Binder substitutions against an Immunity protein 30 domain-containing protein

The target is an Immunity protein 30 domain-containing protein from Lachnospiraceae.

Target sequence: MNKKELINQLYNLRKLTNQAECEAFENKLSELSEEISIEDIGEVCKIFDDNTKDEEIMFGVIHMIEKLAGYDYLKCIVTHTPLMIEGKDWALTLNKRILNSKKYYPEYIEVIKSLNEKEKAQIIDLLIAVKNDNISRFGEKVDYLLQRC

Starting binder sequence: DERERALRRFAIIYYSRNAGPGDEPFTPQEFADAVVRVTDREGFQVERILAYRDRDRDFPPELLREVLAELQ

The two are predicted to dock like this:
């Protein structure tokens, strides 16, 4: 089964409302993880859904794509996550995890600085939402980043 | 026991939302195990931890500090 079909099937299962859906999702996620690459991240972002019944299984999607961490991964995250509609909380989570990464936080700033004005405005709006979600944990990191952009 | 399972699930989800790539020195399970151990040893009440989660959507700061200190 090709990657596009696997991603579509994961999308259809994303609510994770019963054991059969959870088992199917985990099996397909395992299969996709063997072939996932940078160009797939945008479509994978559509799988995230704030109304999923099983957040632990949904975190499996995050762990899969984070294996691709690096400059291109960060660029995919900052350009695609502001556009997520059904998974807005998951979009915040993906970026919070990068803000908490000593390894990738400096590169994340550089990626955002390199964006065009539209892309930059979109990720900045998301980061303001991250800050407002928990000022004590993220305020300083977001403010520092915004000052440099 | 159901309370311990609820505490472990919360701990796993919390760590997964707040850890990041390249800065995950322990697994979600290791974090959850430490949460259970510290909760028992220091006398934190599971019901109050879960009430804090429901009210503030966060992990209690004093418990988090103790857990991270143990994992160091």

Nothing here is measured in the laboratory: all structures and effects on binding are computational predictions.

1. Problem: In the starting binder, the first parent, I13 on helix 1 rests against the target's E55 and F59, and the backbone of loop residue A19 hydrogen-bonds to the target's R97. What do I13T and A19E together do to the interaction? Solution: They are predicted to loosen it, so the parent stays. The mutant has no reliable placement on the target, and neither substitution can be singled out.

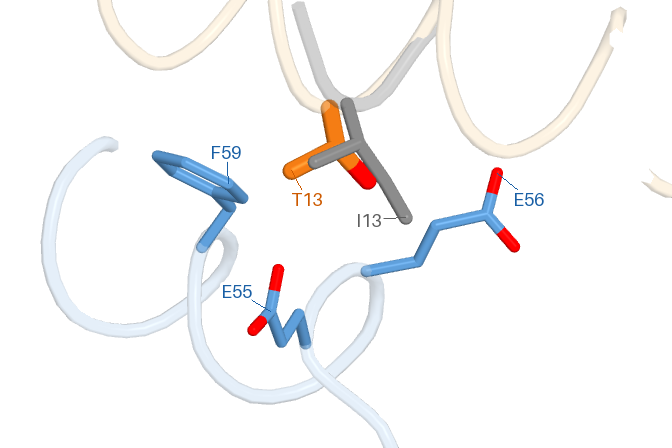
I13T near the target's E55, E56 and F59, with the old side chain gray, the new one orange and target residues blue. Here and below, any dashes link polar atoms that lie close in one sampled model; the discussion ignores those that don't recur across predictions.

2. Problem: The binder's I12, on helix 1, leans on the target's E56. What happens to affinity with I12V? Solution: Predicted affinity holds steady, and the parent is kept. Valine still reaches E56, so isoleucine's extra carbon probably adds little.

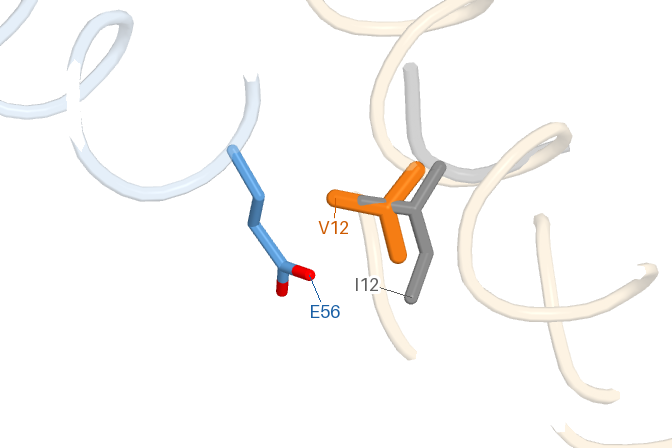
I12V beside the target's E56.

3. Problem: The binder's R17, on helix 1, forms a salt bridge with the target's E55, lies against F59 and T93, and hydrogen-bonds to T93. Does R17N help, hurt or make no difference? Solution: It helps predicted binding, and this mutant becomes the parent. N17 gives up E55 and F59 but keeps the T93 hydrogen bond, touches the target's K96 and bonds through its backbone to N100. Contacts also shift elsewhere, so the gain may reflect a reseating of the binder.

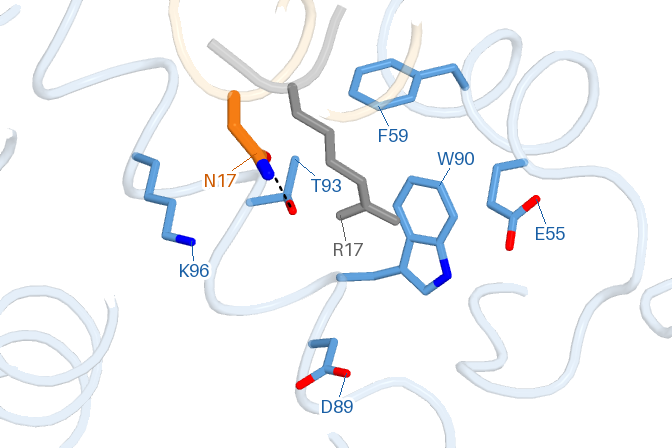
R17N among the target's E55, F59, T93 and K96.

4. Problem: The binder's loop residue E24 forms a salt bridge with the target's R97 and a hydrogen bond with H63, but sits near the like-charged E66. Would E24S compromise the binder's hold? Solution: Yes, severely in the prediction, and the parent stays. No dependable bound arrangement emerges. Serine is short and uncharged, and losing the R97 pairing probably outweighs any relief from repulsion.

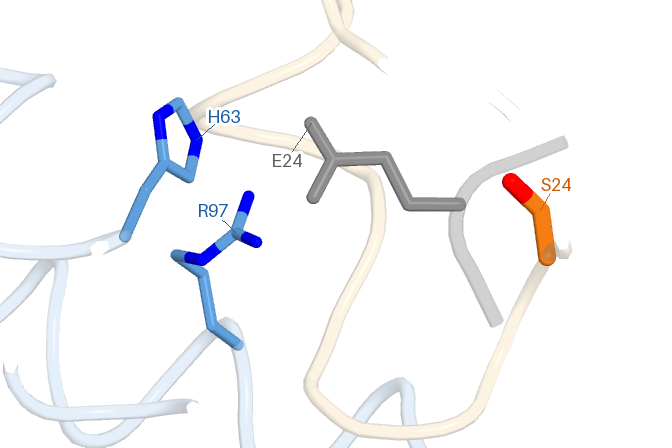
E24S near the target's H63 and R97.

5. Problem: The binder's R9, on helix 1, lies against the target's E55 in a salt bridge and hydrogen-bonds to the K53 backbone. Its loop residue G20 only grazes the target's R97 and N100. What do R9Y and G20A do to the interaction? Solution: They loosen the modelled interaction and are dropped. Y9 touches and hydrogen-bonds to E55 without pairing charges, while A20 meets the target's N100 and S101, and the binder's P21 loses S101. Either the missing salt bridge or a crowded loop could be responsible.

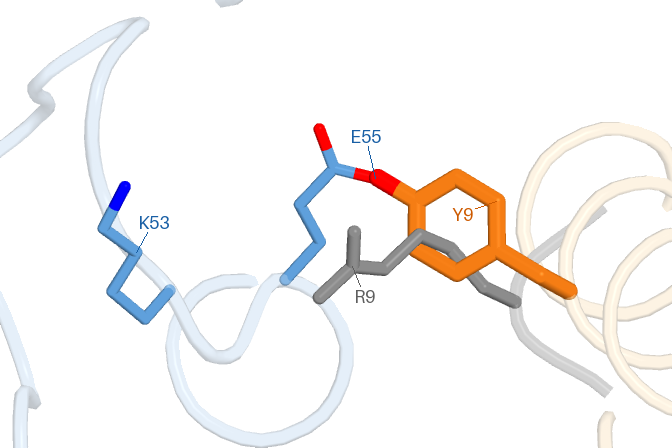
R9Y beside the target's K53 and E55.

6. Problem: The parent's E24 still bonds to the target's H63 and R97, close to E66. What happens to affinity with E24G? Solution: Predicted affinity falls sharply, so E24 remains. Again the binder cannot be placed with confidence. Glycine offers no side chain to either partner and may also slacken the loop.

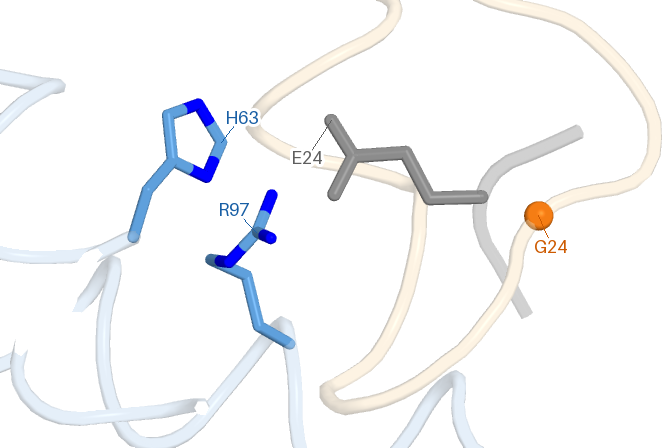
E24G near the target's H63 and R97.

7. Problem: The binder's Y14, on helix 1, hydrogen-bonds to the target's R137. Is Y14K helpful, harmful or neutral? Solution: It is predicted to be harmful and is not kept. K14 makes no lasting contact with the target. Lysine cannot accept a hydrogen bond from arginine, and their positive charges probably repel.

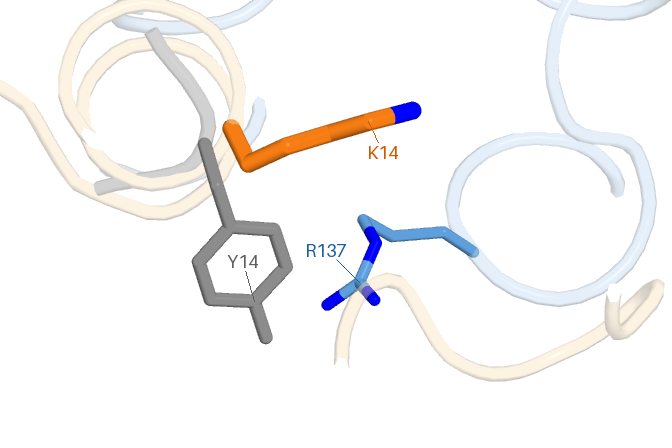
Y14K beside the target's R137.

8. Problem: The binder's S16, on helix 1, touches the target's F59 and hydrogen-bonds through its backbone to R97. Would S16L compromise the hold? Solution: Unlikely; the computed hold tightens, making this mutant the parent. L16 retains both contacts and also reaches the target's W90. A larger nonpolar side chain probably covers this aromatic patch better than serine does.

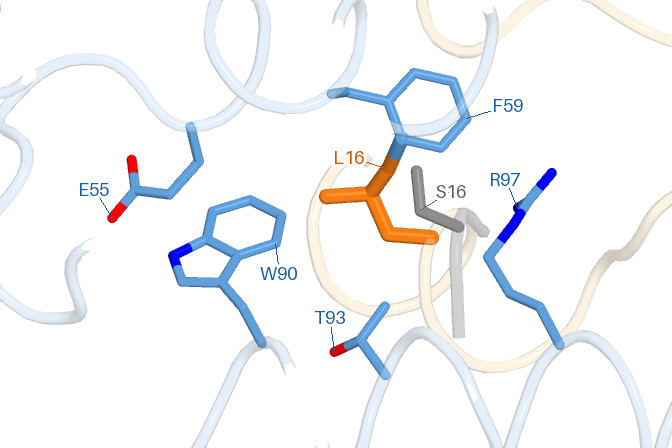
S16L among the target's F59, W90 and R97.

9. Problem: In the new parent, E24 keeps its bonds to the target's H63 and R97, with E66 nearby. What does E24L do to the interaction? Solution: It greatly loosens the predicted interaction and is discarded. L24 finds no stable partner, and the binder's P21 loses the target's S101. Taken with serine and glycine, this suggests that the site needs glutamate's carboxylate, for which bulk is no substitute.

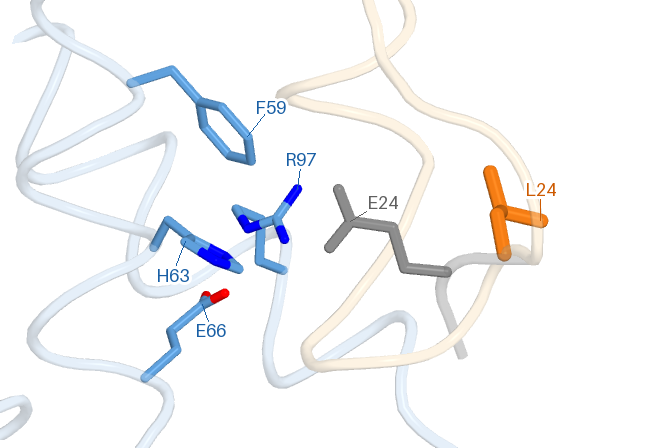
L24 replacing E24 near the target's H63, E66 and R97.

10. Problem: The binder's L64, on helix 4, just brushes the target's R137. What happens to affinity with L64M? Solution: Computed affinity is about the same, and the parent stays. M64 has no persistent target contact, although the binder's Y14 and N18 gain contacts with R137. Position 64 seems peripheral to the interface.

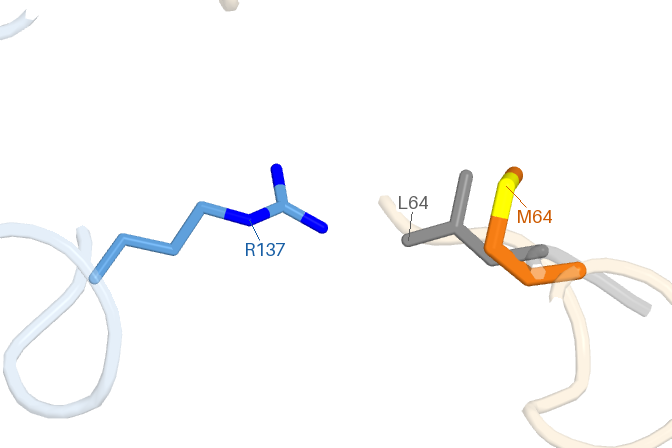
L64M near the target's R137.

11. Problem: The binder's N17 hydrogen-bonds to the target's T93, touches K96 and bonds through its backbone to N100. Its loop residue P21 nestles among the target's E66, R97, S101 and Y104, with a backbone hydrogen bond to S101. Do N17E and P21F help, hurt or leave binding unchanged? Solution: They hurt predicted binding badly, and neither is kept. E17 only skims its former partners, while F21 extends to the target's A69, Y73 and I98. Those added contacts do not rescue the mutant. An acid near the target's E55 or the loss of proline's rigidity may be costly, but the two effects cannot be separated.

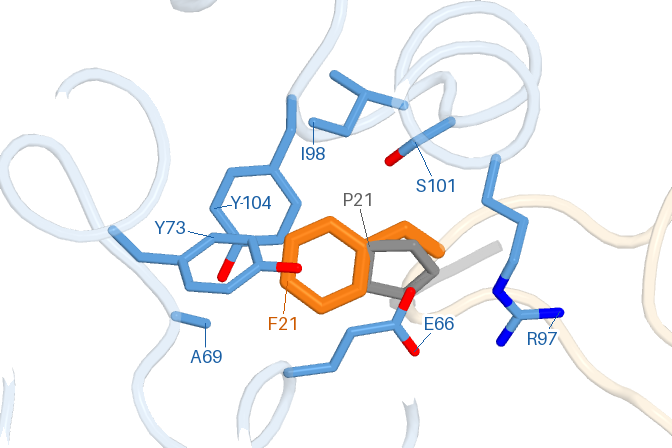
P21F among the target's E66, A69, Y73, R97, I98, S101 and Y104.

12. Problem: The parent's L16 sits against the target's F59 and W90, its backbone bonded to R97. Would L16Q compromise the hold? Solution: Yes, the modelled hold weakens, so leucine stays. Q16 keeps F59 and R97 but, like serine, misses W90. Glutamine has ample length, so nonpolar character is probably what matters.

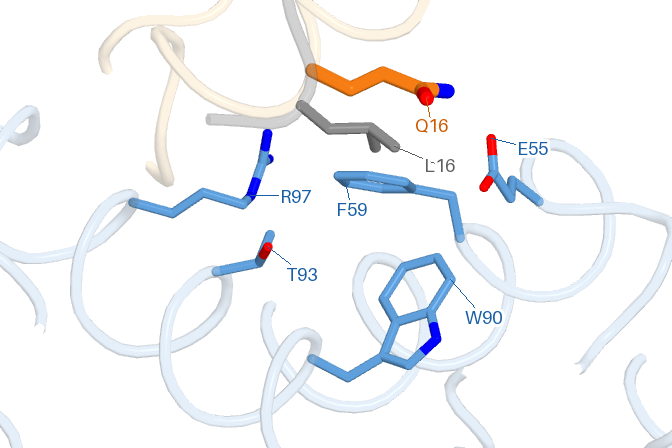
L16Q among the target's F59, W90 and R97.

13. Problem: The binder's I12 touches the target's E56, while its N17 engages the target's T93, K96 and N100. What do I12R and N17R do to the interaction? Solution: They tighten it in the prediction, and the mutant becomes the parent. R12 stays against E56 and adds a salt bridge, while R17 trades asparagine's partners for F59 and a salt bridge with E55. Two positive charges plausibly suit these adjacent acids. However, asparagine outperformed arginine at position 17 in an earlier parent, so the reversal may depend on R12 or L16, or may itself contribute nothing.

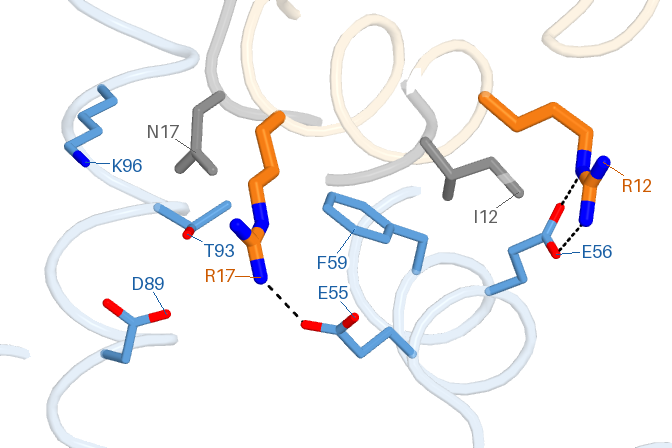
N17R and I12R near the target's E55, E56, F59, T93 and K96.

14. Problem: The binder's loop residue D23 touches the target's S101 and hydrogen-bonds to it and to the K102 backbone. What happens to affinity with D23E? Solution: Predicted affinity hardly moves, and D23 is retained. E23 keeps S101 but not K102. The binder's P21 loses S101 while touching the target's I98, and its G20 gains a backbone bond to R97, so the changes may offset one another.

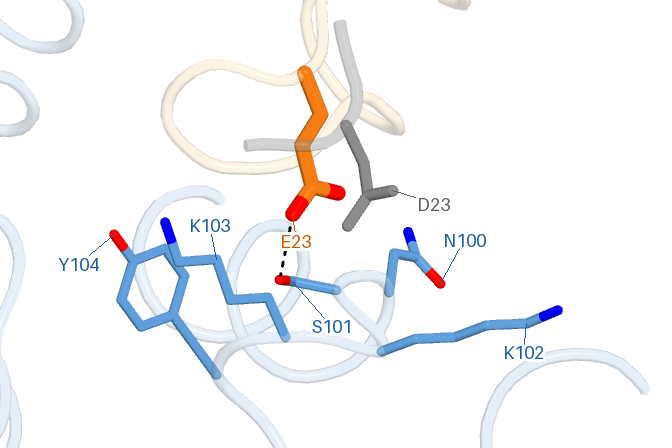
D23E beside the target's S101 and K102.

15. Problem: The binder's G20 makes only glancing contact with the target's R97. Is G20H a help, a hindrance or neutral? Solution: It is a large predicted hindrance, and the parent stands. H20 presses against the target's N100 and S101, while the binder's P21 and D23 lose contacts with S101. Since D23E tolerates P21's separation from S101, that loss is probably not the whole cause. The loop may need glycine's small size or backbone freedom, which would also fit the mutant containing G20A.

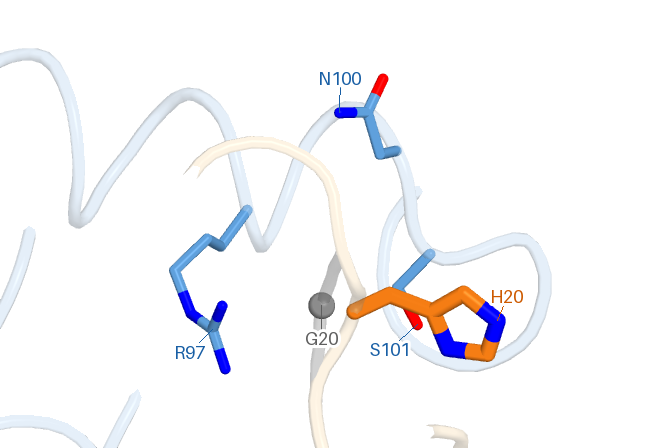
G20H near the target's R97, N100 and S101.

16. Problem: The binder's I13 lies against the target's E55 and E56, and its A19 is in faint contact with the target's R97 and N100. Would I13V and A19K compromise the hold? Solution: Yes, the predicted hold is much weaker, and both are dropped. V13 keeps the same partners and K19 makes a backbone bond to R97, but the binder's D23 loses contacts with the target's S101 and K102, and its E24 loses the H63 hydrogen bond. Lysine near a basic surface may disturb the loop, though valine could share the blame.

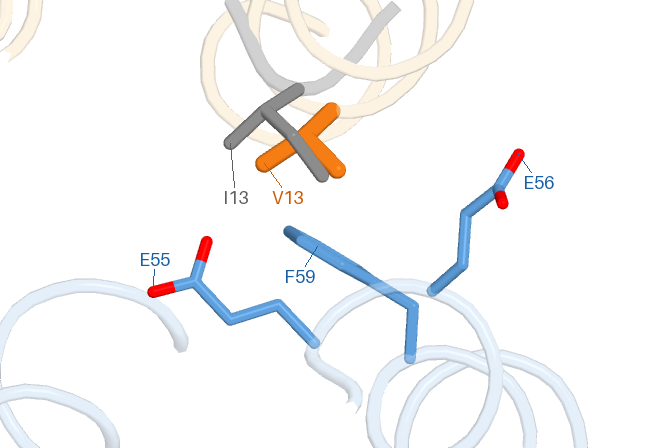
I13V near the target's E55, E56 and F59.

The best design is mutant 13, with a confidently modelled interface and far better predicted binding than the start. It carries I12R and S16L, with position 17 back to its original arginine.

Final binder sequence: DERERALRRFARIYYLRNAGPGDEPFTPQEFADAVVRVTDREGFQVERILAYRDRDRDFPPELLREVLAELQ

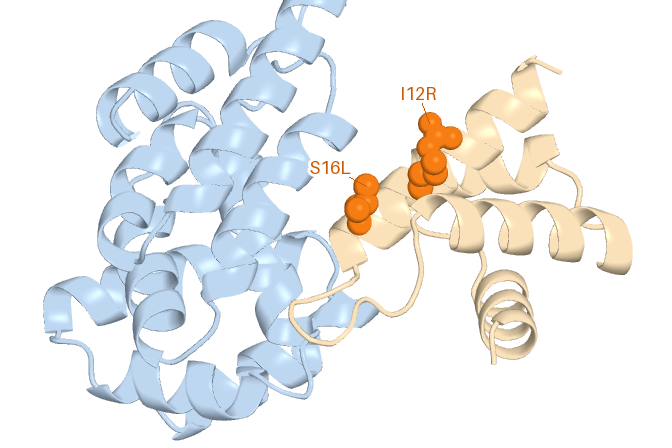
The final complex, with the target pale blue, the binder pale orange and side chains that differ from the start as orange spheres.

The predictions favor a binder whose first helix meets the target's F59 region with a nonpolar side chain, L16, and offers a hydrogen-bonding partner, Y14, to the target's R137. The best design also pairs R12 and R17 with the target's E56 and E55, though these arginines are only supported as a pair and asparagine can serve at 17. In the following loop, the predictions strongly favor E24 facing the target's R97 and H63, and a small, flexible G20. Position 23 accepts either acid, and position 64 either leucine or methionine.

The predictions disfavor serine, glycine or leucine at 24, polar residues at 16, lysine at 14 and bulk at 20. Keeping the binder's R9, I13, A19 and P21 is prudent, but the evidence against changing them comes only from double mutants.